Mutating a nanobody against an RND transporter from Pseudomonadaceae

The surface this nanobody covers on its target, an RND transporter from Pseudomonadaceae, is a patch of loops and strands rich in methionine and proline, with a few polar side chains among them. Every structure and binding effect described here comes from computation, with nothing measured at the bench.

Target sequence: MKKPLLIAALAALFSLPLQAADPAPLSQGEVRKVDAAAQKITLRHGPIASIGMPPMTMVFEVEPGSLLEGVEAGDKVRFQARQEGNRYIVTELQVVEQ

Starting nanobody: QVQLVESGGGLVQAGGSLRLSCAASGSLGRIFFNGWYRQAPGKQRELVAAIPEGDEPFYGDFVKGRFTISRGNAKNTVYLQMNSLSVEDTAVYYCAALTEGKDGTSKWYWGQGTQVTVSS

Residues are numbered sequentially along each chain, without an antibody numbering scheme. Each trial mutates the incumbent, meaning the best design so far, and is compared with it. The first incumbent is the starting nanobody, which cannot be placed on the target with confidence.

1. Phe33→Trp in CDR1 is predicted to impair binding. It enlarges an aromatic side chain, but neither version has a reliable pose, so there are no contacts to explain the loss.

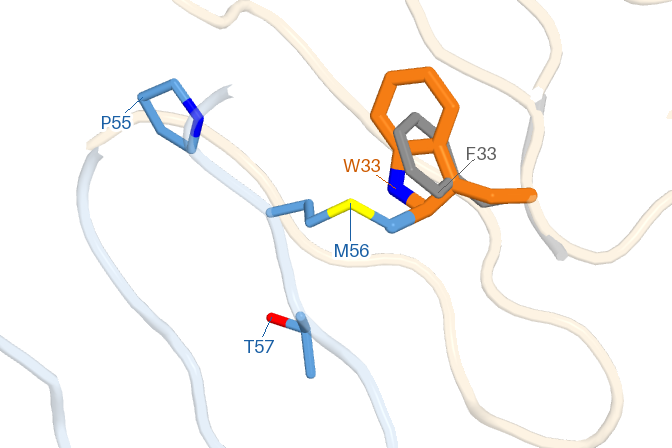
Phe33→Trp, with the old side chain in gray, the new one in orange, and target Pro55, Met56 and Thr57 in blue. Only one of the repeated predictions is pictured each time, with dashes for its possible hydrogen bonds; the text counts only contacts that most of the models share.

2. Once Pro57→Thr in CDR2 and Thr105→Ser in CDR3 are made, the predicted interaction stays about as it is in the incumbent. One frees the backbone from a proline ring and the other removes a methyl group. The pose remains uncertain, and neither is kept.

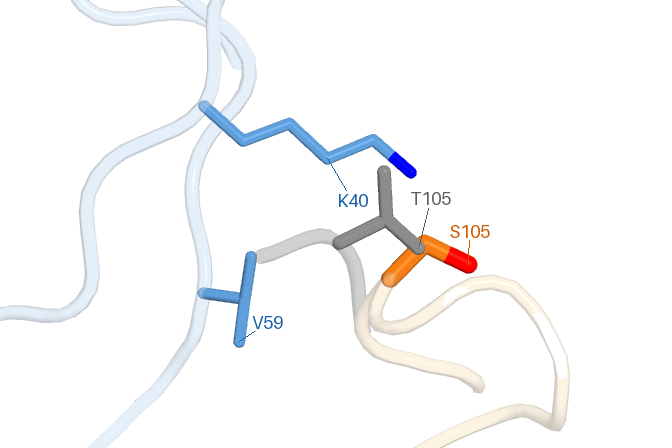
Thr105→Ser, with target Lys40 and Val59.

3. Against the target, Phe58→Ser in CDR2 is expected to make for a worse binder. Trading a phenyl ring for a small polar group may remove useful packing surface, although neither pose is dependable enough to show it.

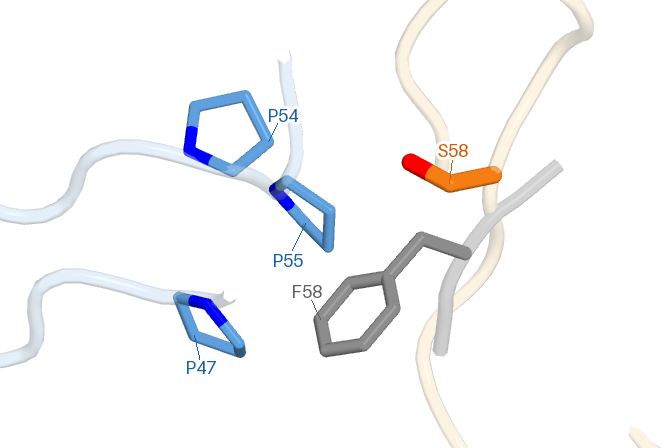
Phe58→Ser, with target Pro47, Pro54 and Pro55.

4. Put simply, Ala50→Phe in CDR2 is predicted to make this binder stick less tightly. The ring may be too bulky here, but without a settled pose that is a guess. The starting nanobody remains the incumbent.

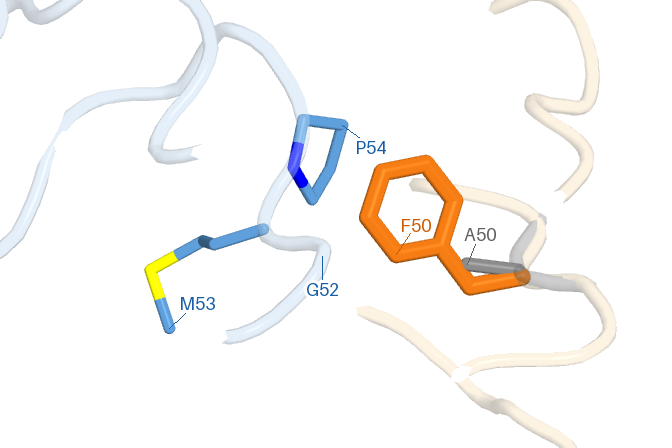
Ala50→Phe, with target Gly52, Met53 and Pro54.

5. Gly101→Arg in CDR3 is predicted to improve binding. The nanobody now takes a well-defined pose, in which the arginine only grazes target Asn86. So light a contact hardly explains the gain, and replacing a flexible glycine may also steady the loop. Arg101 is carried forward.

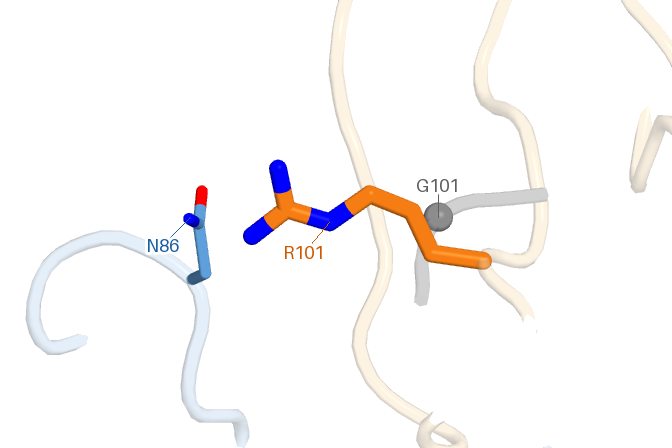
Gly101→Arg, with target Asn86.

6. Once Phe33→Tyr in CDR1 and Thr105→His in CDR3 are made, the modelled interaction is severely undermined. In the incumbent, Phe33 rests against target Pro54 and Met56, while Thr105 just brushes target Asn86. The double mutant has no reliable pose, and this trial alone cannot divide the blame.

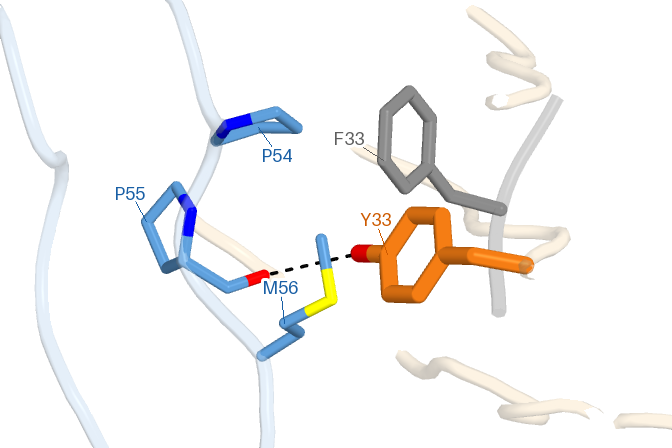
Phe33→Tyr, with target Pro54, Pro55 and Met56.

7. Phe32→Leu in CDR1 makes for a worse binder in the prediction. Both side chains lie against target Met56, so the partner is unchanged. A broad aromatic face may simply suit methionine better than a smaller, branched group does.

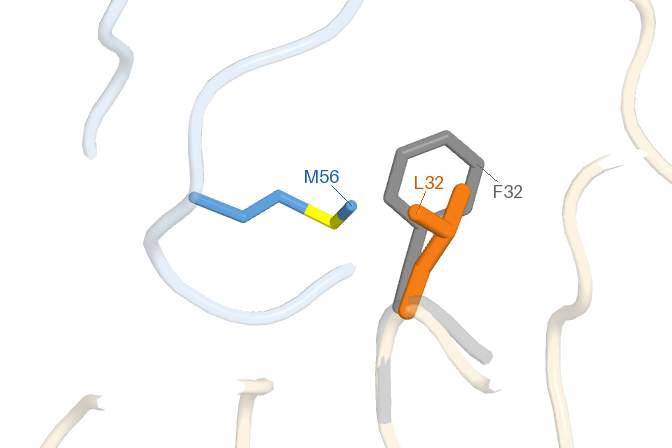
Phe32→Leu, with target Met56.

8. Leu98→Glu in CDR3 is predicted to make the binder stick far less tightly. The leucine makes glancing contact with target Met53, Met56 and Tyr88, and with glutamate the pose becomes uncertain. A likely reason is the cost of stripping water from a negative charge in such greasy surroundings.

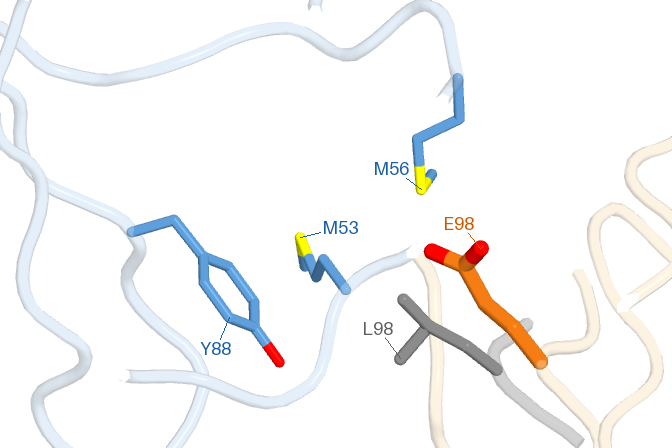
Leu98→Glu, with target Met53, Met56 and Tyr88.

9. Ser106→Val in CDR3 is expected to make no real difference to binding. Serine skims target Met58, Asn86 and Tyr88, whereas valine sits firmly against Met58 and Tyr88. The closer packing brings no clear benefit, so serine stays.

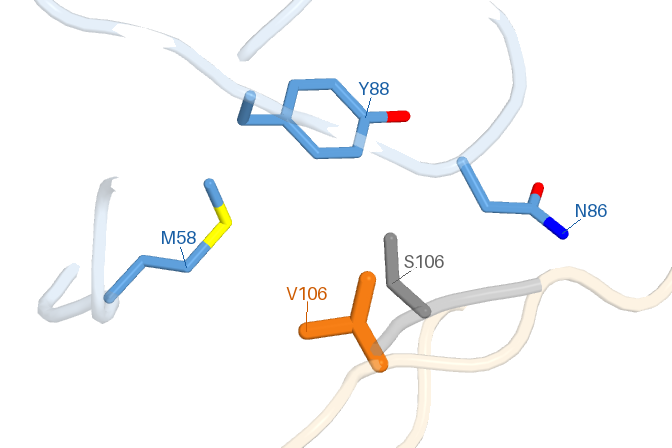
Ser106→Val, with target Met58, Asn86 and Tyr88.

10. Once Thr105→Phe is made in CDR3, the computed interaction is undermined. Threonine lightly touches target Asn86, and the ring adds only a faint contact with target Glu61. Those polar neighbours presumably offer little to a large hydrophobic group.

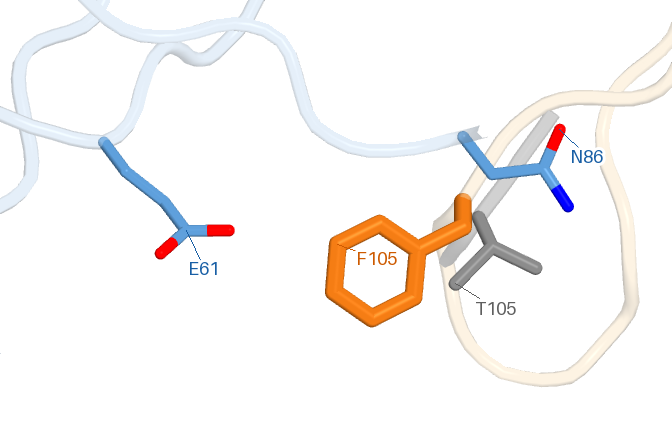
Thr105→Phe, with target Glu61 and Asn86.

11. Against the target, Ala50→Val in CDR2 is expected to make for an essentially unchanged binder. Either residue rests on target Pro54, and in the mutant the binder's Leu98 also settles against target Met53. A little extra bulk seems tolerable here, unlike the earlier phenylalanine, but alanine is retained.

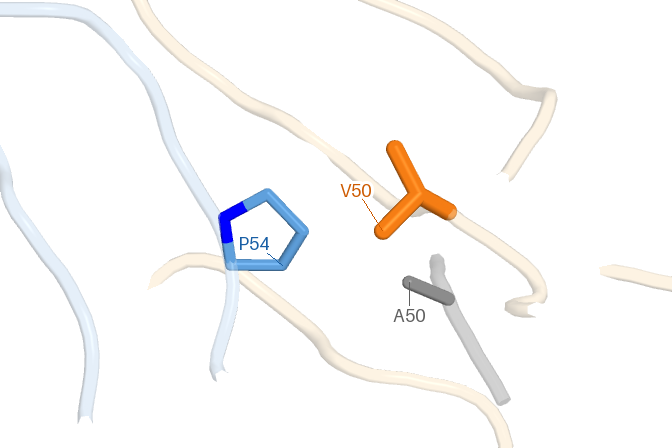
Ala50→Val, with target Pro54.

12. Put simply, Phe33→Tyr on its own is predicted to make this binder stick far less tightly. Phenylalanine nestles against target Pro54 and Met56, while the tyrosine mutant cannot be placed reliably. The only addition is a hydroxyl, which may lack room or a polar partner. This mutation could by itself account for the loss in trial 6.

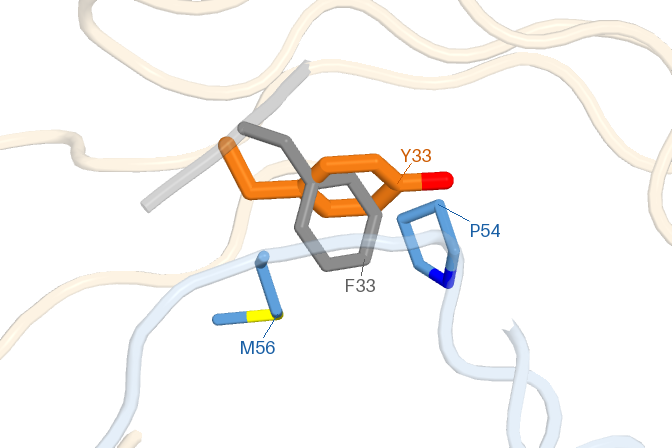
Phe33→Tyr, with target Pro54 and Met56.

13. Trp108→Arg in CDR3 is predicted to improve binding a great deal. Tryptophan hydrogen-bonds to target Tyr88, whereas arginine bonds to target Gln83 and the backbone of Ile51 and Gly52. Its long, flexible side chain ends in hydrogen-bond donors, which plausibly suit the carbonyls of that loop. Elsewhere, the binder's Phe33 and Leu98 gain packing against target Met53, and its Asp103 forms a salt bridge with target Lys40. This becomes the incumbent.

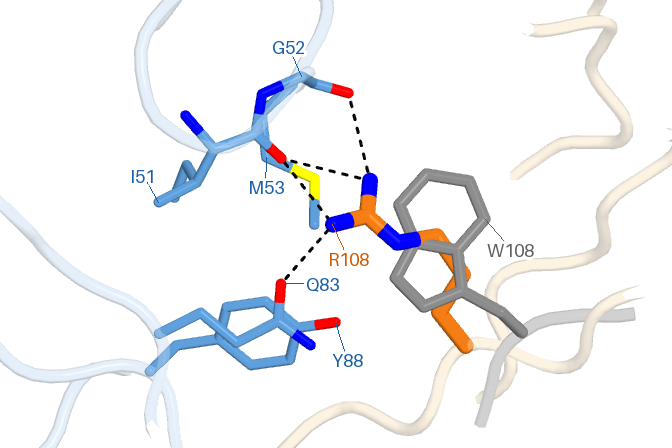
Trp108→Arg, with target Ile51, Gly52, Met53, Gln83 and Tyr88.

14. Once Arg108→Ala is made, the predicted interaction is greatly weakened. The bonds to target Ile51, Gly52 and Gln83 give way to a bond from the alanine backbone to target Asn86. The binder's Phe33 and Leu98 also lose their packing with target Met53, though its Phe32 picks up target Met58. The arginine therefore seems to help seat other parts of the interface.

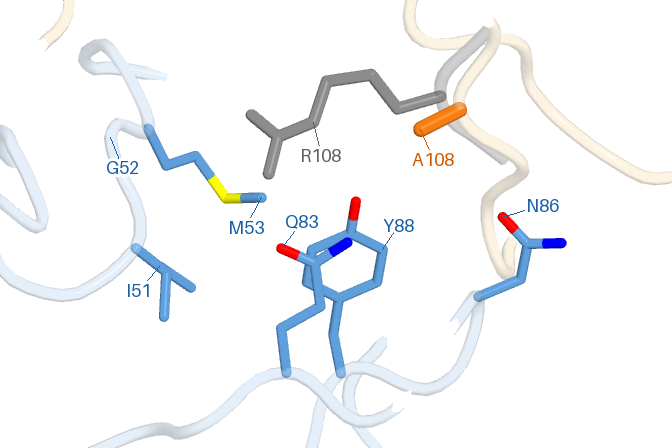
Arg108→Ala, with target Ile51, Gly52, Gln83 and Asn86.

15. Together, Asn34→Thr in CDR1 and Leu98→Asn in CDR3 are expected to make for a better binder. Position 34 has no lasting target contact before or after. Leu98 presses against target Met53 and Met56, while Asn98 only skims Met53 and Tyr88, and the binder's Arg108 loses its bond to target Gln83. In exchange, binder Phe32 and Ser106 settle onto target Met58, and binder Gly104 forms a backbone-to-backbone hydrogen bond with target Val59. The gain may come from this reseating, but neither mutation can be credited alone. Both are carried forward.

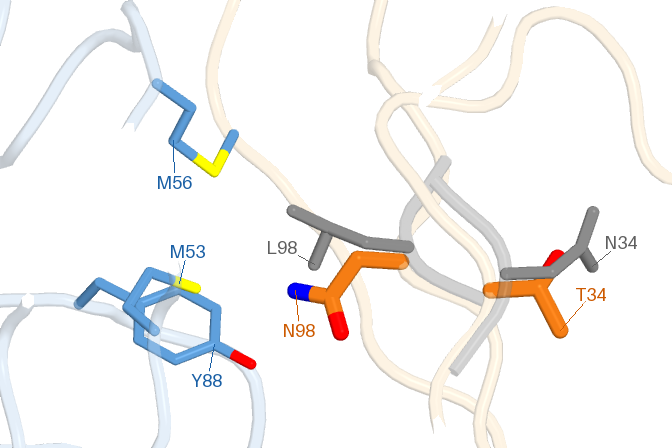
Leu98→Asn and Asn34→Thr, with target Met53, Met56 and Tyr88.

16. Phe32→Leu, made on this incumbent, is predicted to make the binder stick much less tightly. Phenylalanine spans target Met56 and Met58, but leucine reaches only Met56. The bond from binder Gly104 to target Val59 also goes, and a new one from binder Asn98 to target Tyr88 does not compensate. The penalty is larger than in trial 7, perhaps because the ring now has more to hold.

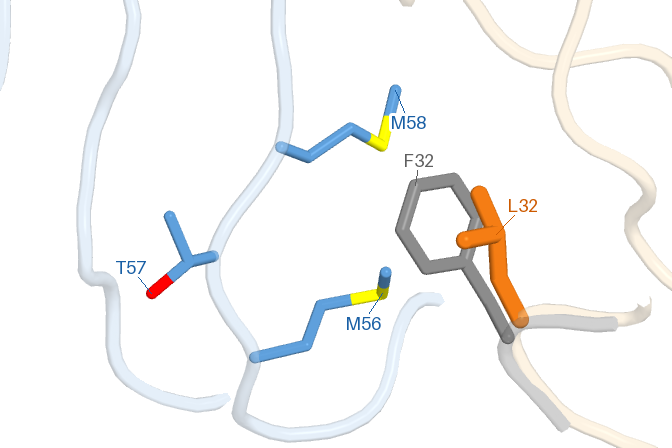
Phe32→Leu, with target Met56, Thr57 and Met58.

17. Arg108→Ala, repeated on this incumbent, is expected to impair binding. The backbone bond to target Asn86 survives, since it needs no particular side chain. The bonds to the backbone of target Ile51 and Gly52 disappear, which again suggests that they are much of what arginine contributes.

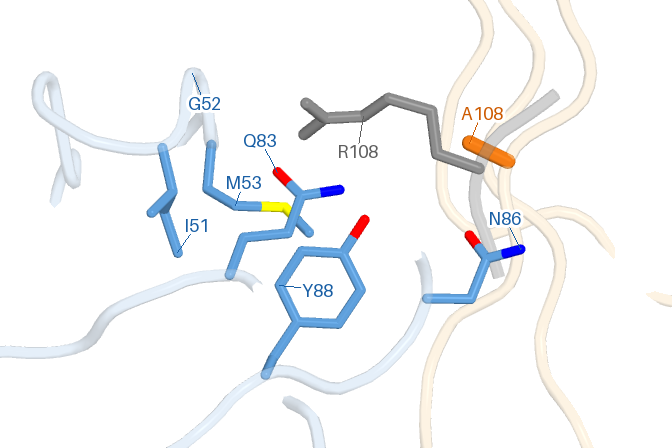
Arg108→Ala, with target Ile51, Gly52, Met53 and Asn86.

18. Once Phe32→Met is made in CDR1, the modelled interaction is undermined. Like leucine, methionine keeps the contact with target Met56 and gives up Met58. Being hydrophobic is apparently not enough here, and the width and rigidity of the ring seem to matter.

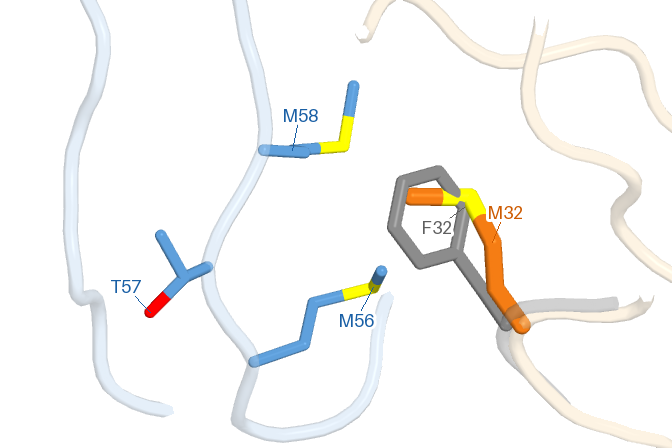
Phe32→Met, with target Met56, Thr57 and Met58.

The best design overall is the one from trial 15, carrying Asn34→Thr, Leu98→Asn, Gly101→Arg and Trp108→Arg. It has a confidently modelled interface and is predicted to bind far better than the starting nanobody.

Final sequence: QVQLVESGGGLVQAGGSLRLSCAASGSLGRIFFTGWYRQAPGKQRELVAAIPEGDEPFYGDFVKGRFTISRGNAKNTVYLQMNSLSVEDTAVYYCAANTERKDGTSKRYWGQGTQVTVSS

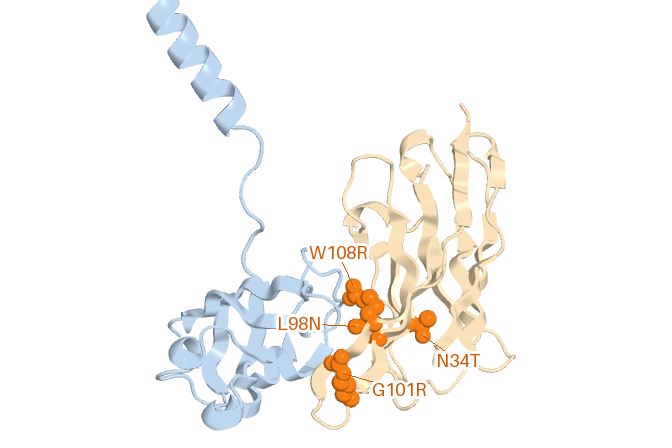
The whole final complex, with the target in pale blue, the binder in pale orange, and the side chains that differ from the start as orange spheres.

If you are designing against this surface, the predictions favor phenylalanine rings over its methionines and prolines. Binder Phe32 covers target Met56 and Met58, Phe33 covers target Met53, Pro54 and Met56, and Phe58 covers target Pro47, Pro54 and Pro55. Every replacement tried at these positions lowers predicted binding. A small residue at binder position 50, alanine or valine, fits against target Pro54. The framework's Tyr37 and Leu47 also meet that target loop, though neither is tested by mutation.

Around this core, the predictions favor polar contacts from CDR3, many of them to the target's backbone. Arginine is preferred at 108, where it reaches target Ile51 and Gly52, and at 101, where it ends up bonded to target Asn86. Binder Asp103 pairs with target Lys40 and binder Gly104 with target Val59, both also untested, while the binder's Thr34 and Asn98 are supported only as a pair. The changes to avoid, going by the predictions, are a hydroxyl or larger ring at 33, loss of the ring at 32 or 58, phenylalanine at 50 or 105, glutamate at 98, and trimming Arg108 to alanine.